# Contacts of a nanobody with the alanine-rich face of a bacterial DHHA1 domain

## The site and the starting nanobody

The most distinctive residue of this site was an exposed phenylalanine, a greasy ring set beside an arginine and close to a helix lined with alanines. It belonged to the target, a bacterial DHHA1 domain-containing protein. Domains of this family often accompany DHH phosphoesterase domains. The binder was a nanobody, a single antibody domain that makes most of its contacts through three loops, CDR1 to CDR3. All structures and all effects on binding described here were computed from models; none was measured in the laboratory.

Target sequence: MGILTDTGGFRFANTTPRVLQVAGALLERGVDPESIYESVYASAPEGRVRLTAEVLGTLVVEPERGLAWVTVPPDALQRHRATADDLDGIVEYPRSIAGVRLALLFRQLANGKVKVSFRSLGDVDVAELAHRFGGGGHRKAAGASLEGTLAEAQAQVLAAARQYLNGR

Starting nanobody sequence: QVQLQESGGGLVQAGGSLRLSCAASGTISDVIFSGWYRQAPGKQREWVAGIDSDDRTTYADFVKGRFTISRDNAKNTVFLQMNSLKPEDTAVYYCNRRYVGLPPSRQPWGKGTQVTVSS

The two are predicted to dock like this:
Amino acid sequence: MGILTDTGGFRFANTTPRVLQVAGALLERGVDPESIYESVYASAPEGRVRLTAEVLGTLVVEPERGLAWVTVPPDALQRHRATADDLDGIVEYPRSIAGVRLALLFRQLANGKVKVSFRSLGDVDVAELAHRFGGGGHRKAAGASLEGTLAEAQAQVLAAARQYLNGR
Amino acid sequence: QVQLQESGGGLVQAGGSLRLSCAASGTISDVIFSGWYRQAPGKQREWVAGIDSDDRTTYADFVKGRFTISRDNAKNTVFLQMNSLKPEDTAVYYCNRRYVGLPPSRQPWGKGTQVTVSS
């Protein structure tokens, strides 16, 4: 059932009246909300939980700018027997920190490029920021792929992110 | 149009030092990031060091405190001080800058300066 997953158990900003209307219809049909919650959230594989912990352990916050980021360490997916899908939603944790306006997730890809995921809150347009690196997306969720090492990609993207936030 | 020119390369013995300069000319917007790169014969260009508009510096692991990037805004120049040079540092060194408002394909590169470290 995708409604609880899509809305994070009705706690995320993407909960809409239409989503709640669908959830109400399911409850009227006798669907047990606790059973749905337990199936979606309480059954994550151990590797996904440990991967999440390791990635969140890399957290850096610059509170004066409202900037936060995390990094997927090299080989982390392999070490936890996880896939790229298991990274889904991790960047929302740094974005959810009070005062954070822009959150980033950095990942070295198998093809040698570095994937950067951008998430924002408020008036920060991450599509514009991602476009500076040949990427794109939506105003609040965007991505880019950069050549070079993880360290180089982080240095360049963080410099652009800081410059972007200083004028806003 | 921005042009970048590196200087300060040359031949030096192992253990020696060189200071590279990257001067920019032309009409420019705000610079976000300046970087030094190098390319040895038959190898891919690799990043060495970077400095942002707040003077935050970053370095590739292989320099390990031997190199220092800095800048002089009045002269629109970025420097790379290279100490304790090793033969494996032999390469053409390039500077690159990232400017606000330029797409990735239009960000300027210098023409490079040769550094040769003899054993």

Residues are numbered sequentially along each chain, not by an antibody scheme. The phenylalanine was F133, next to R132. The neighbouring helical surface offered A151, A155, A159 and A160, small side chains that leave room for a partner, interspersed with the polar or charged E152, Q156, R162, Q163 and N166. E62 and R65 lay at the edge. In the starting model, CDR1 covered the alanines, CDR2 reached the charged residues, and CDR3 met F133. Framework residues Y37 and W47 of the nanobody rested against E152.

## CDR3 beside F133, with its CDR1 and CDR2 neighbours

The first design combined two substitutions, I to L at position 32 and R to W at position 98. In CDR1, I32 had lain against the target's A159 and A160. In CDR3, R98 had hydrogen-bonded to the backbone of R132 and to Q156 while resting on F133. The pair was predicted to diminish binding severely, and the starting nanobody remained the current lead. The model gave no dependable placement for either new side chain. A plausible reason is that W98 could not replace the charged, hydrogen-bonding end of R98, though the pair alone could not show which substitution mattered.

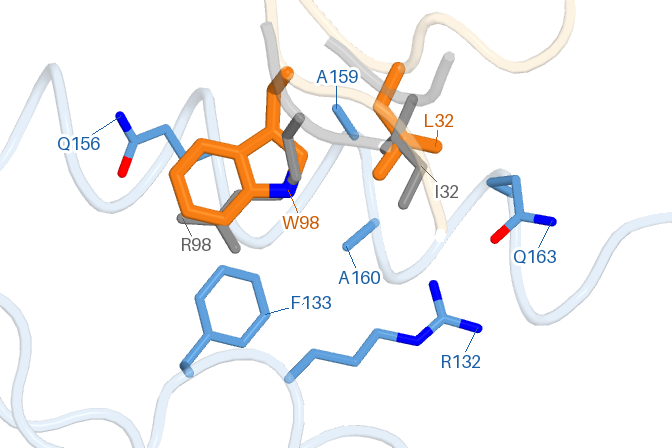
I32L and R98W, with the old side chains in gray, the new ones in orange and target residues including F133, Q156, A159 and A160 in blue. These views use one predicted model apiece and draw its polar contacts as dashes; some don't hold up in repeat predictions, and the text doesn't count them.

The next design carried D to E at position 52 and R to H at position 98. D52, in CDR2, had touched A159 and formed a salt bridge with R162 of the target; R98 had the contacts just described. Predicted binding was again far weaker, and the lead was unchanged. Neither new side chain could be placed with confidence. H98 is shorter than arginine and may have reached the R132 backbone less well, but E52 could equally have contributed.

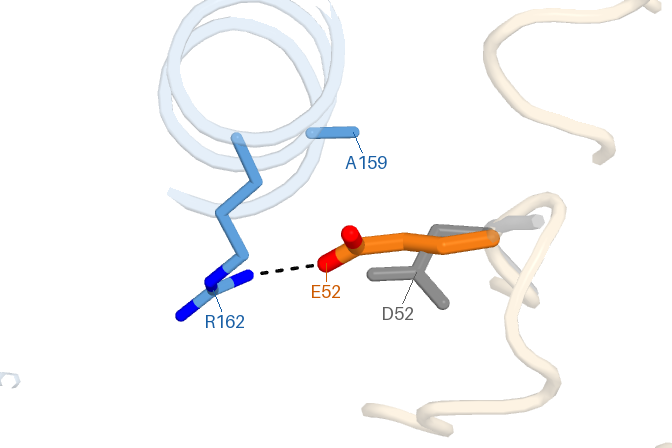
D52E beside A159 and R162 of the target.

## The CDR1 aromatic and the arginine edge

A third design changed F to S at position 33 and D to T at position 54. F33, in CDR1, had spread over A155, Q156 and A159, while D54, in CDR2, had paired with R65 in a salt bridge. The modelled interaction became much weaker, so neither substitution was kept. The new contacts could not be read reliably. Serine is small and polar, and probably left uncovered much of the surface the ring had filled; the share owed to T54 remained unknown.

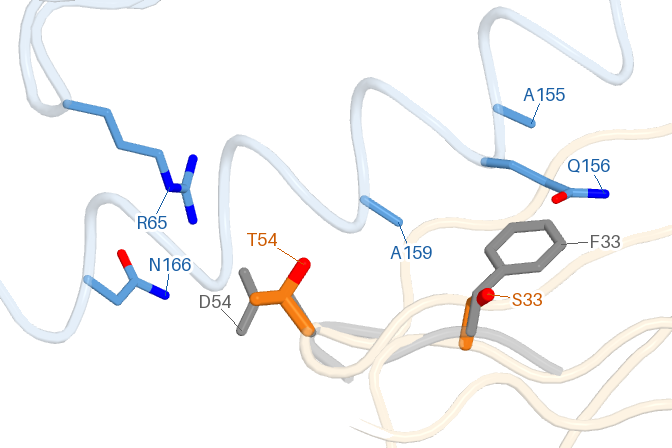
F33S and D54T laid onto the earlier design's pose, near R65, A155, Q156 and A159.

Position 33 was then changed alone, from F to Y, starting from the same contacts with A155, Q156 and A159. This substitution was predicted to boost binding, and Y33 was carried forward in a new current lead. Y33 touched the same three target residues as F33 had. The aromatic ring was retained and a hydroxyl added, but the listed contacts do not explain the gain.

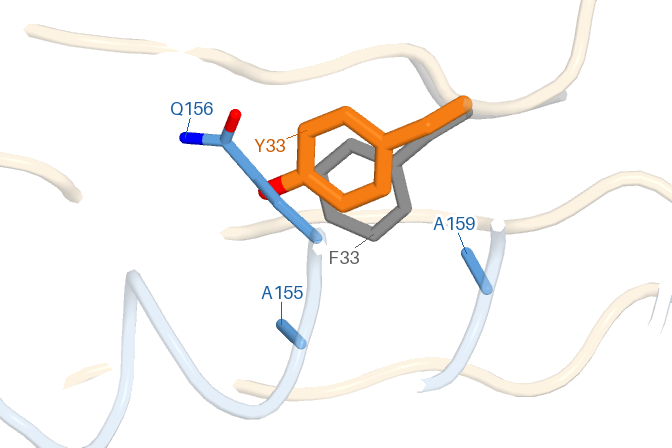
F33Y over A155, Q156 and A159 of the target.

## The CDR2 aspartate facing R162

The following design replaced D with Y at position 52, and nothing else. D52 still touched A159 and held its salt bridge with R162. Predicted binding fell steeply, and D52 stayed in the lead. No trustworthy position emerged for Y52. The likeliest reason is the exchange of a compact negative side chain for a bulky, uncharged one opposite an arginine.

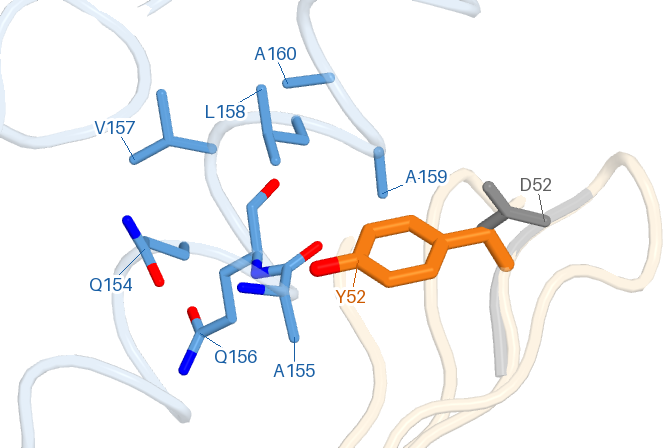
D52Y laid onto the earlier design's pose, near A155, Q156 and A159.

Two CDR2 substitutions came next: D to A at position 52 and T to N at position 58. D52 had its contacts with A159 and R162; T58 had rested on A155. The pair was predicted to diminish binding by a large margin, and it was set aside. The model left both new side chains unresolved. Alanine cannot form a salt bridge with R162, which may account for part of the loss, although N58 was never separated from it.

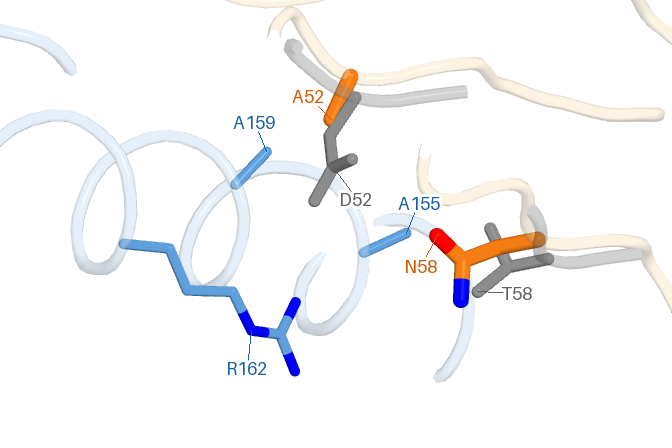
D52A and T58N beside A155, A159 and R162.

## R98 on its own

R to W at position 98 was now tested without a partner. R98 was still bonded to the R132 backbone and to Q156, and still lay on F133. The modelled interaction weakened greatly, and R98 was retained. This time the contacts were visible: W98 lay against F133 and Q156, but both hydrogen bonds were gone, and the nanobody's P104 no longer touched F133. Aromatic contact with F133 apparently did not make up for the lost polar contacts. The first design's large loss could therefore be accounted for by W98, without settling the effect of L32.

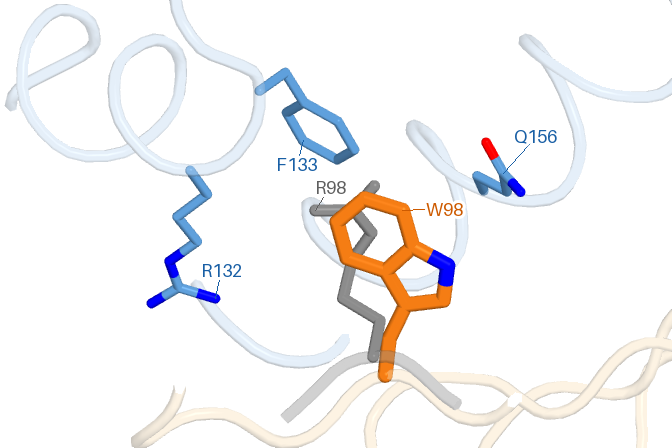
R98W beside R132, F133 and Q156 of the target.

## The charged edge of CDR2

A further design joined Y to R at position 33 with D to F at position 54. Y33 had covered A155, Q156 and A159, and D54 had bridged to R65. Predicted binding was far weaker, leaving the lead as it was. The arrangement of the new side chains was too uncertain to interpret. R33 put a long, charged chain where an aromatic ring had covered alanines, a likely source of trouble, but F54 may have added to it.

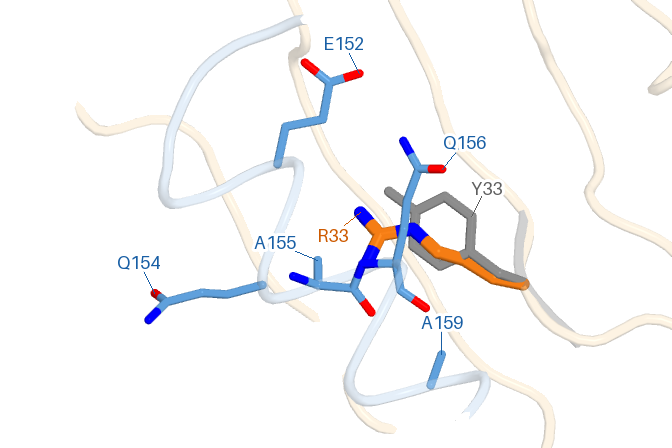
Y33R and D54F laid onto the earlier design's pose, near A155, Q156 and A159.

Next came D to R at position 54 and K in place of R at position 56. D54 had its salt bridge with R65. R56 had salt bridges with E62 and E64 and lay on R162, but its positive charge also sat close to those of R65 and R162. The pair was predicted to diminish binding strongly and was not adopted. Its new contacts could not be assigned. R54 probably introduced repulsion by placing a positive charge near R65; the effect of K56 could not be separated.

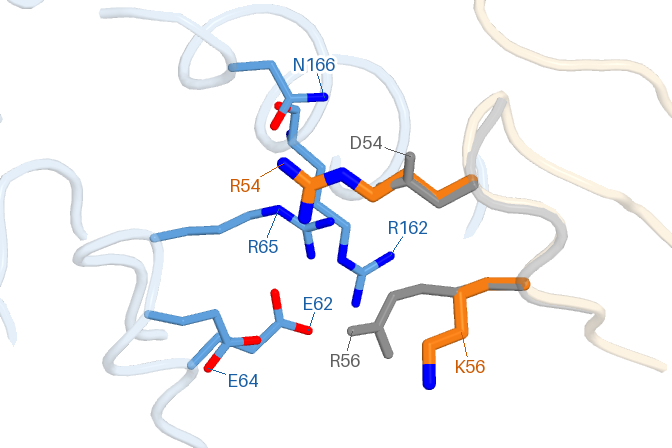
D54R and R56K near E62, E64, R65 and R162 of the target.

## The flanks at positions 58 and 100

The next design paired T to M at position 58 with V to Q at position 100. T58 had rested on A155, while V100, in CDR3, made only slight contact with R132 and Q163. Predicted binding was essentially unchanged, so T58 and V100 stayed. M58 spread over A151, Q154 and A155, and Q100 gained a hydrogen bond with Q163. Why these additional contacts brought no predicted gain is not evident from the model.

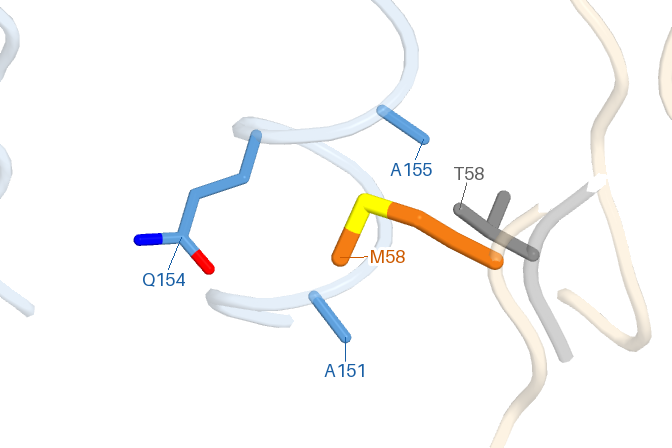
T58M near A151, Q154 and A155 of the target.

## The charged edge revisited

D to E at position 54 was then combined with R to H at position 56. Before the change, D54 bridged to R65, and R56 balanced its salt bridges with E62 and E64 against the nearby charges of R65 and R162. The modelled interaction became stronger, and both substitutions entered the current lead. E54 kept the salt bridge and added a hydrogen bond with N166; H56 still lay on R162 but gave up the bonds to E62 and E64. The longer acid and the relief of like charges are both plausible reasons, and the pair does not divide the credit.

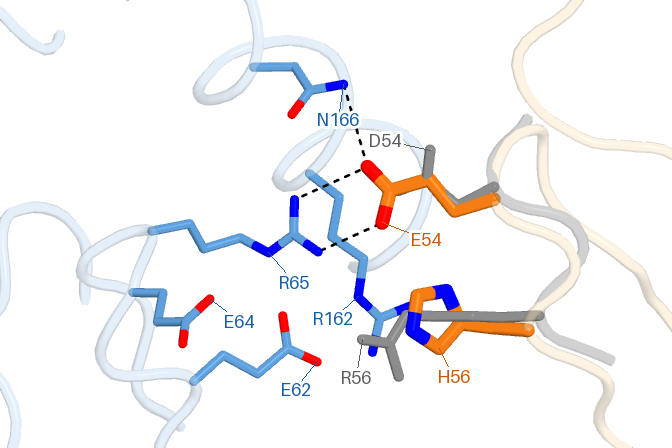
D54E and R56H near E62, R65, R162 and N166.

## Small side chains along the alanine helix

Two positions were next reduced to alanine: I at position 32 and T at position 58. I32 had lain on A160 and Q163, and T58 on A155. This design was predicted to boost binding, and both alanines were carried forward. A32 made only light contact with A159, A160 and Q163, as did A58 with A155, while R98 lost its hydrogen bond to Q156. The gain thus came despite thinner contacts, which do not explain it.

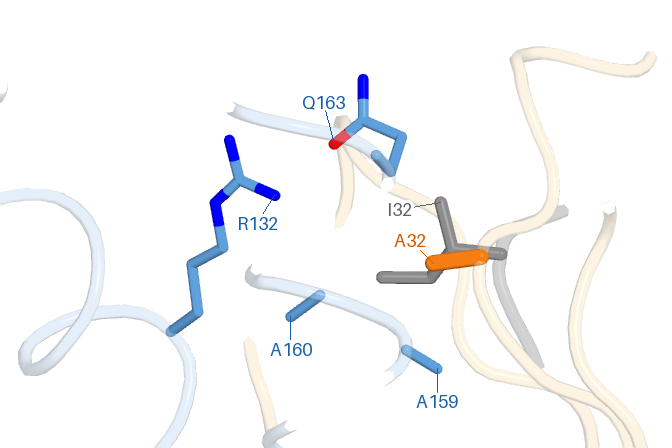
I32A near A159, A160 and Q163 of the target.

Another design changed A to N at position 32 and E to Y at position 54. A32 had its light contacts with A159, A160 and Q163; E54 held R65 by a salt bridge and N166 by a hydrogen bond. Predicted binding was about level with the lead, which was kept. N32 rested on Q163, and Y54 on R162 and N166. These new contacts may have offset the lost salt bridge.

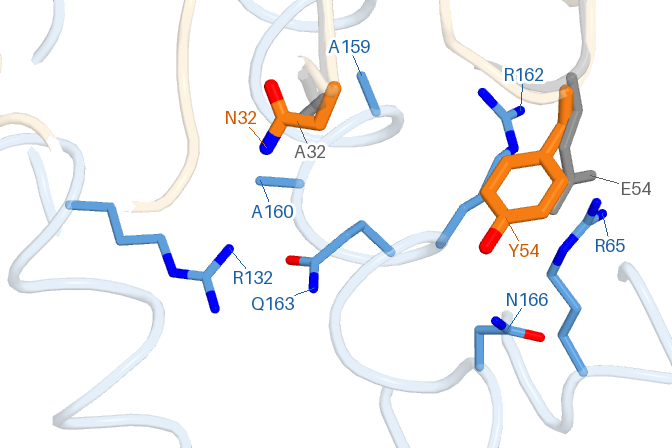
A32N and E54Y near R65, R162, Q163 and N166.

## R162 and F133 once more

E returned at position 52 in place of D, now with V to I at position 100. D52 had touched A159 and bridged to R162, and V100 had lain against Q163. Predicted binding dropped sharply, and the lead did not change. No reliable contacts could be assigned to E52 or I100. Glutamate keeps the negative charge, so its extra length may have been the difficulty, but I100 leaves that inference open.

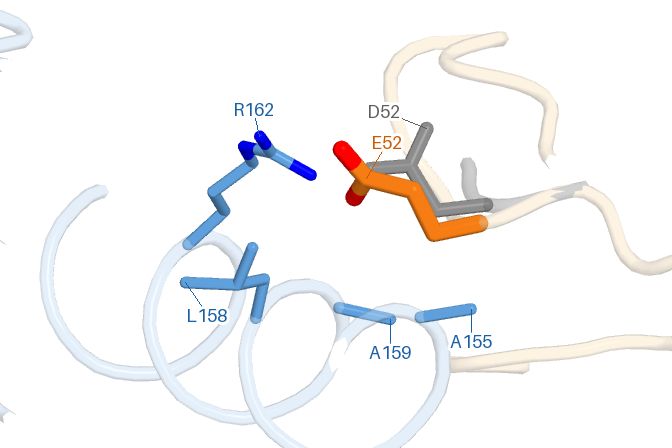
D52E laid onto the earlier design's pose, near A155, A159 and R162.

The next design combined A to L at position 58 with R to N at position 98. A58 had barely met A155; R98 had bonded to the R132 backbone and lain on F133 and Q156. Predicted binding was weaker, though the drop was not among the large ones, and neither substitution was kept. L58 gained contact with Q154 and A155. N98 bonded to Q156 but lost R132 and F133, and the nanobody's Y37 lost its own hydrogen bond to Q156. The shorter side chain at position 98 probably contributed.

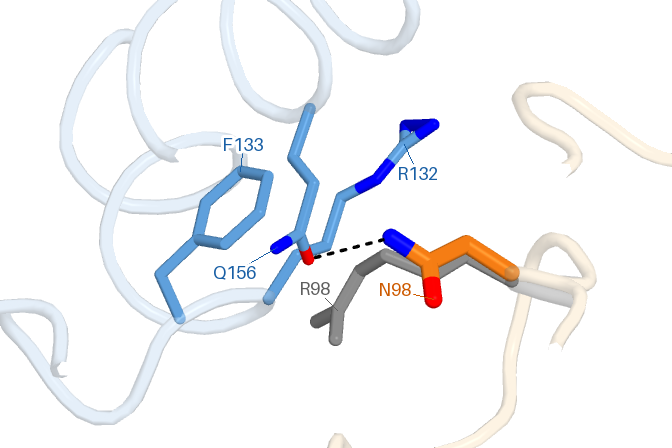
R98N beside R132, F133 and Q156 of the target.

The best design overall was therefore the lead carrying A32, Y33, E54, H56 and A58. Its predicted binding was far stronger than that of the starting nanobody, and its interface was modelled with confidence.

Final nanobody sequence: QVQLQESGGGLVQAGGSLRLSCAASGTISDVAYSGWYRQAPGKQREWVAGIDSEDHTAYADFVKGRFTISRDNAKNTVFLQMNSLKPEDTAVYYCNRRYVGLPPSRQPWGKGTQVTVSS

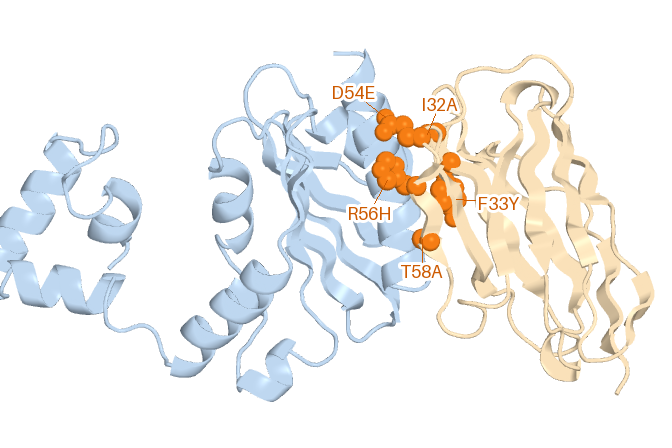
The whole final complex, with the target in pale blue, the nanobody in pale orange and the side chains that differ from the start as orange spheres.

## What this target wants from a binder

The predictions favored a nanobody anchored at positions 33, 52 and 98. Position 33 needed an aromatic side chain over A155, Q156 and A159, with Y preferred to F; the designs with S or R there were much weaker, though each carried a second substitution. Position 52 favored D, compact and negative, facing R162. Y alone was strongly unfavorable, and A and E appeared only in much weaker pairs. Position 98 favored R, which could bond to the R132 backbone while lying on F133. W alone was strongly unfavorable, and H and N fared poorly in company.

At the edge, E54 and H56 were favored together, which suggests an acid near R65 and less positive charge near R65 and R162. The acid was not shown to be indispensable, since Y54 held level alongside N32. Positions 32 and 58 accepted alanine as a pair, and larger side chains there brought no demonstrated benefit. V100 could remain, as Q100 gave no gain alongside M58. Y37, W47 and P104 contributed modelled contacts but were never varied, so their importance is untested.

The predictions therefore advise against giving up the aromatic at position 33, the aspartate at 52 or the arginine at 98, and against adding positive charge beside R65. They also caution against counting contacts as gains: broader contact at position 58 did not improve predicted binding, whereas trimming positions 32 and 58 together did.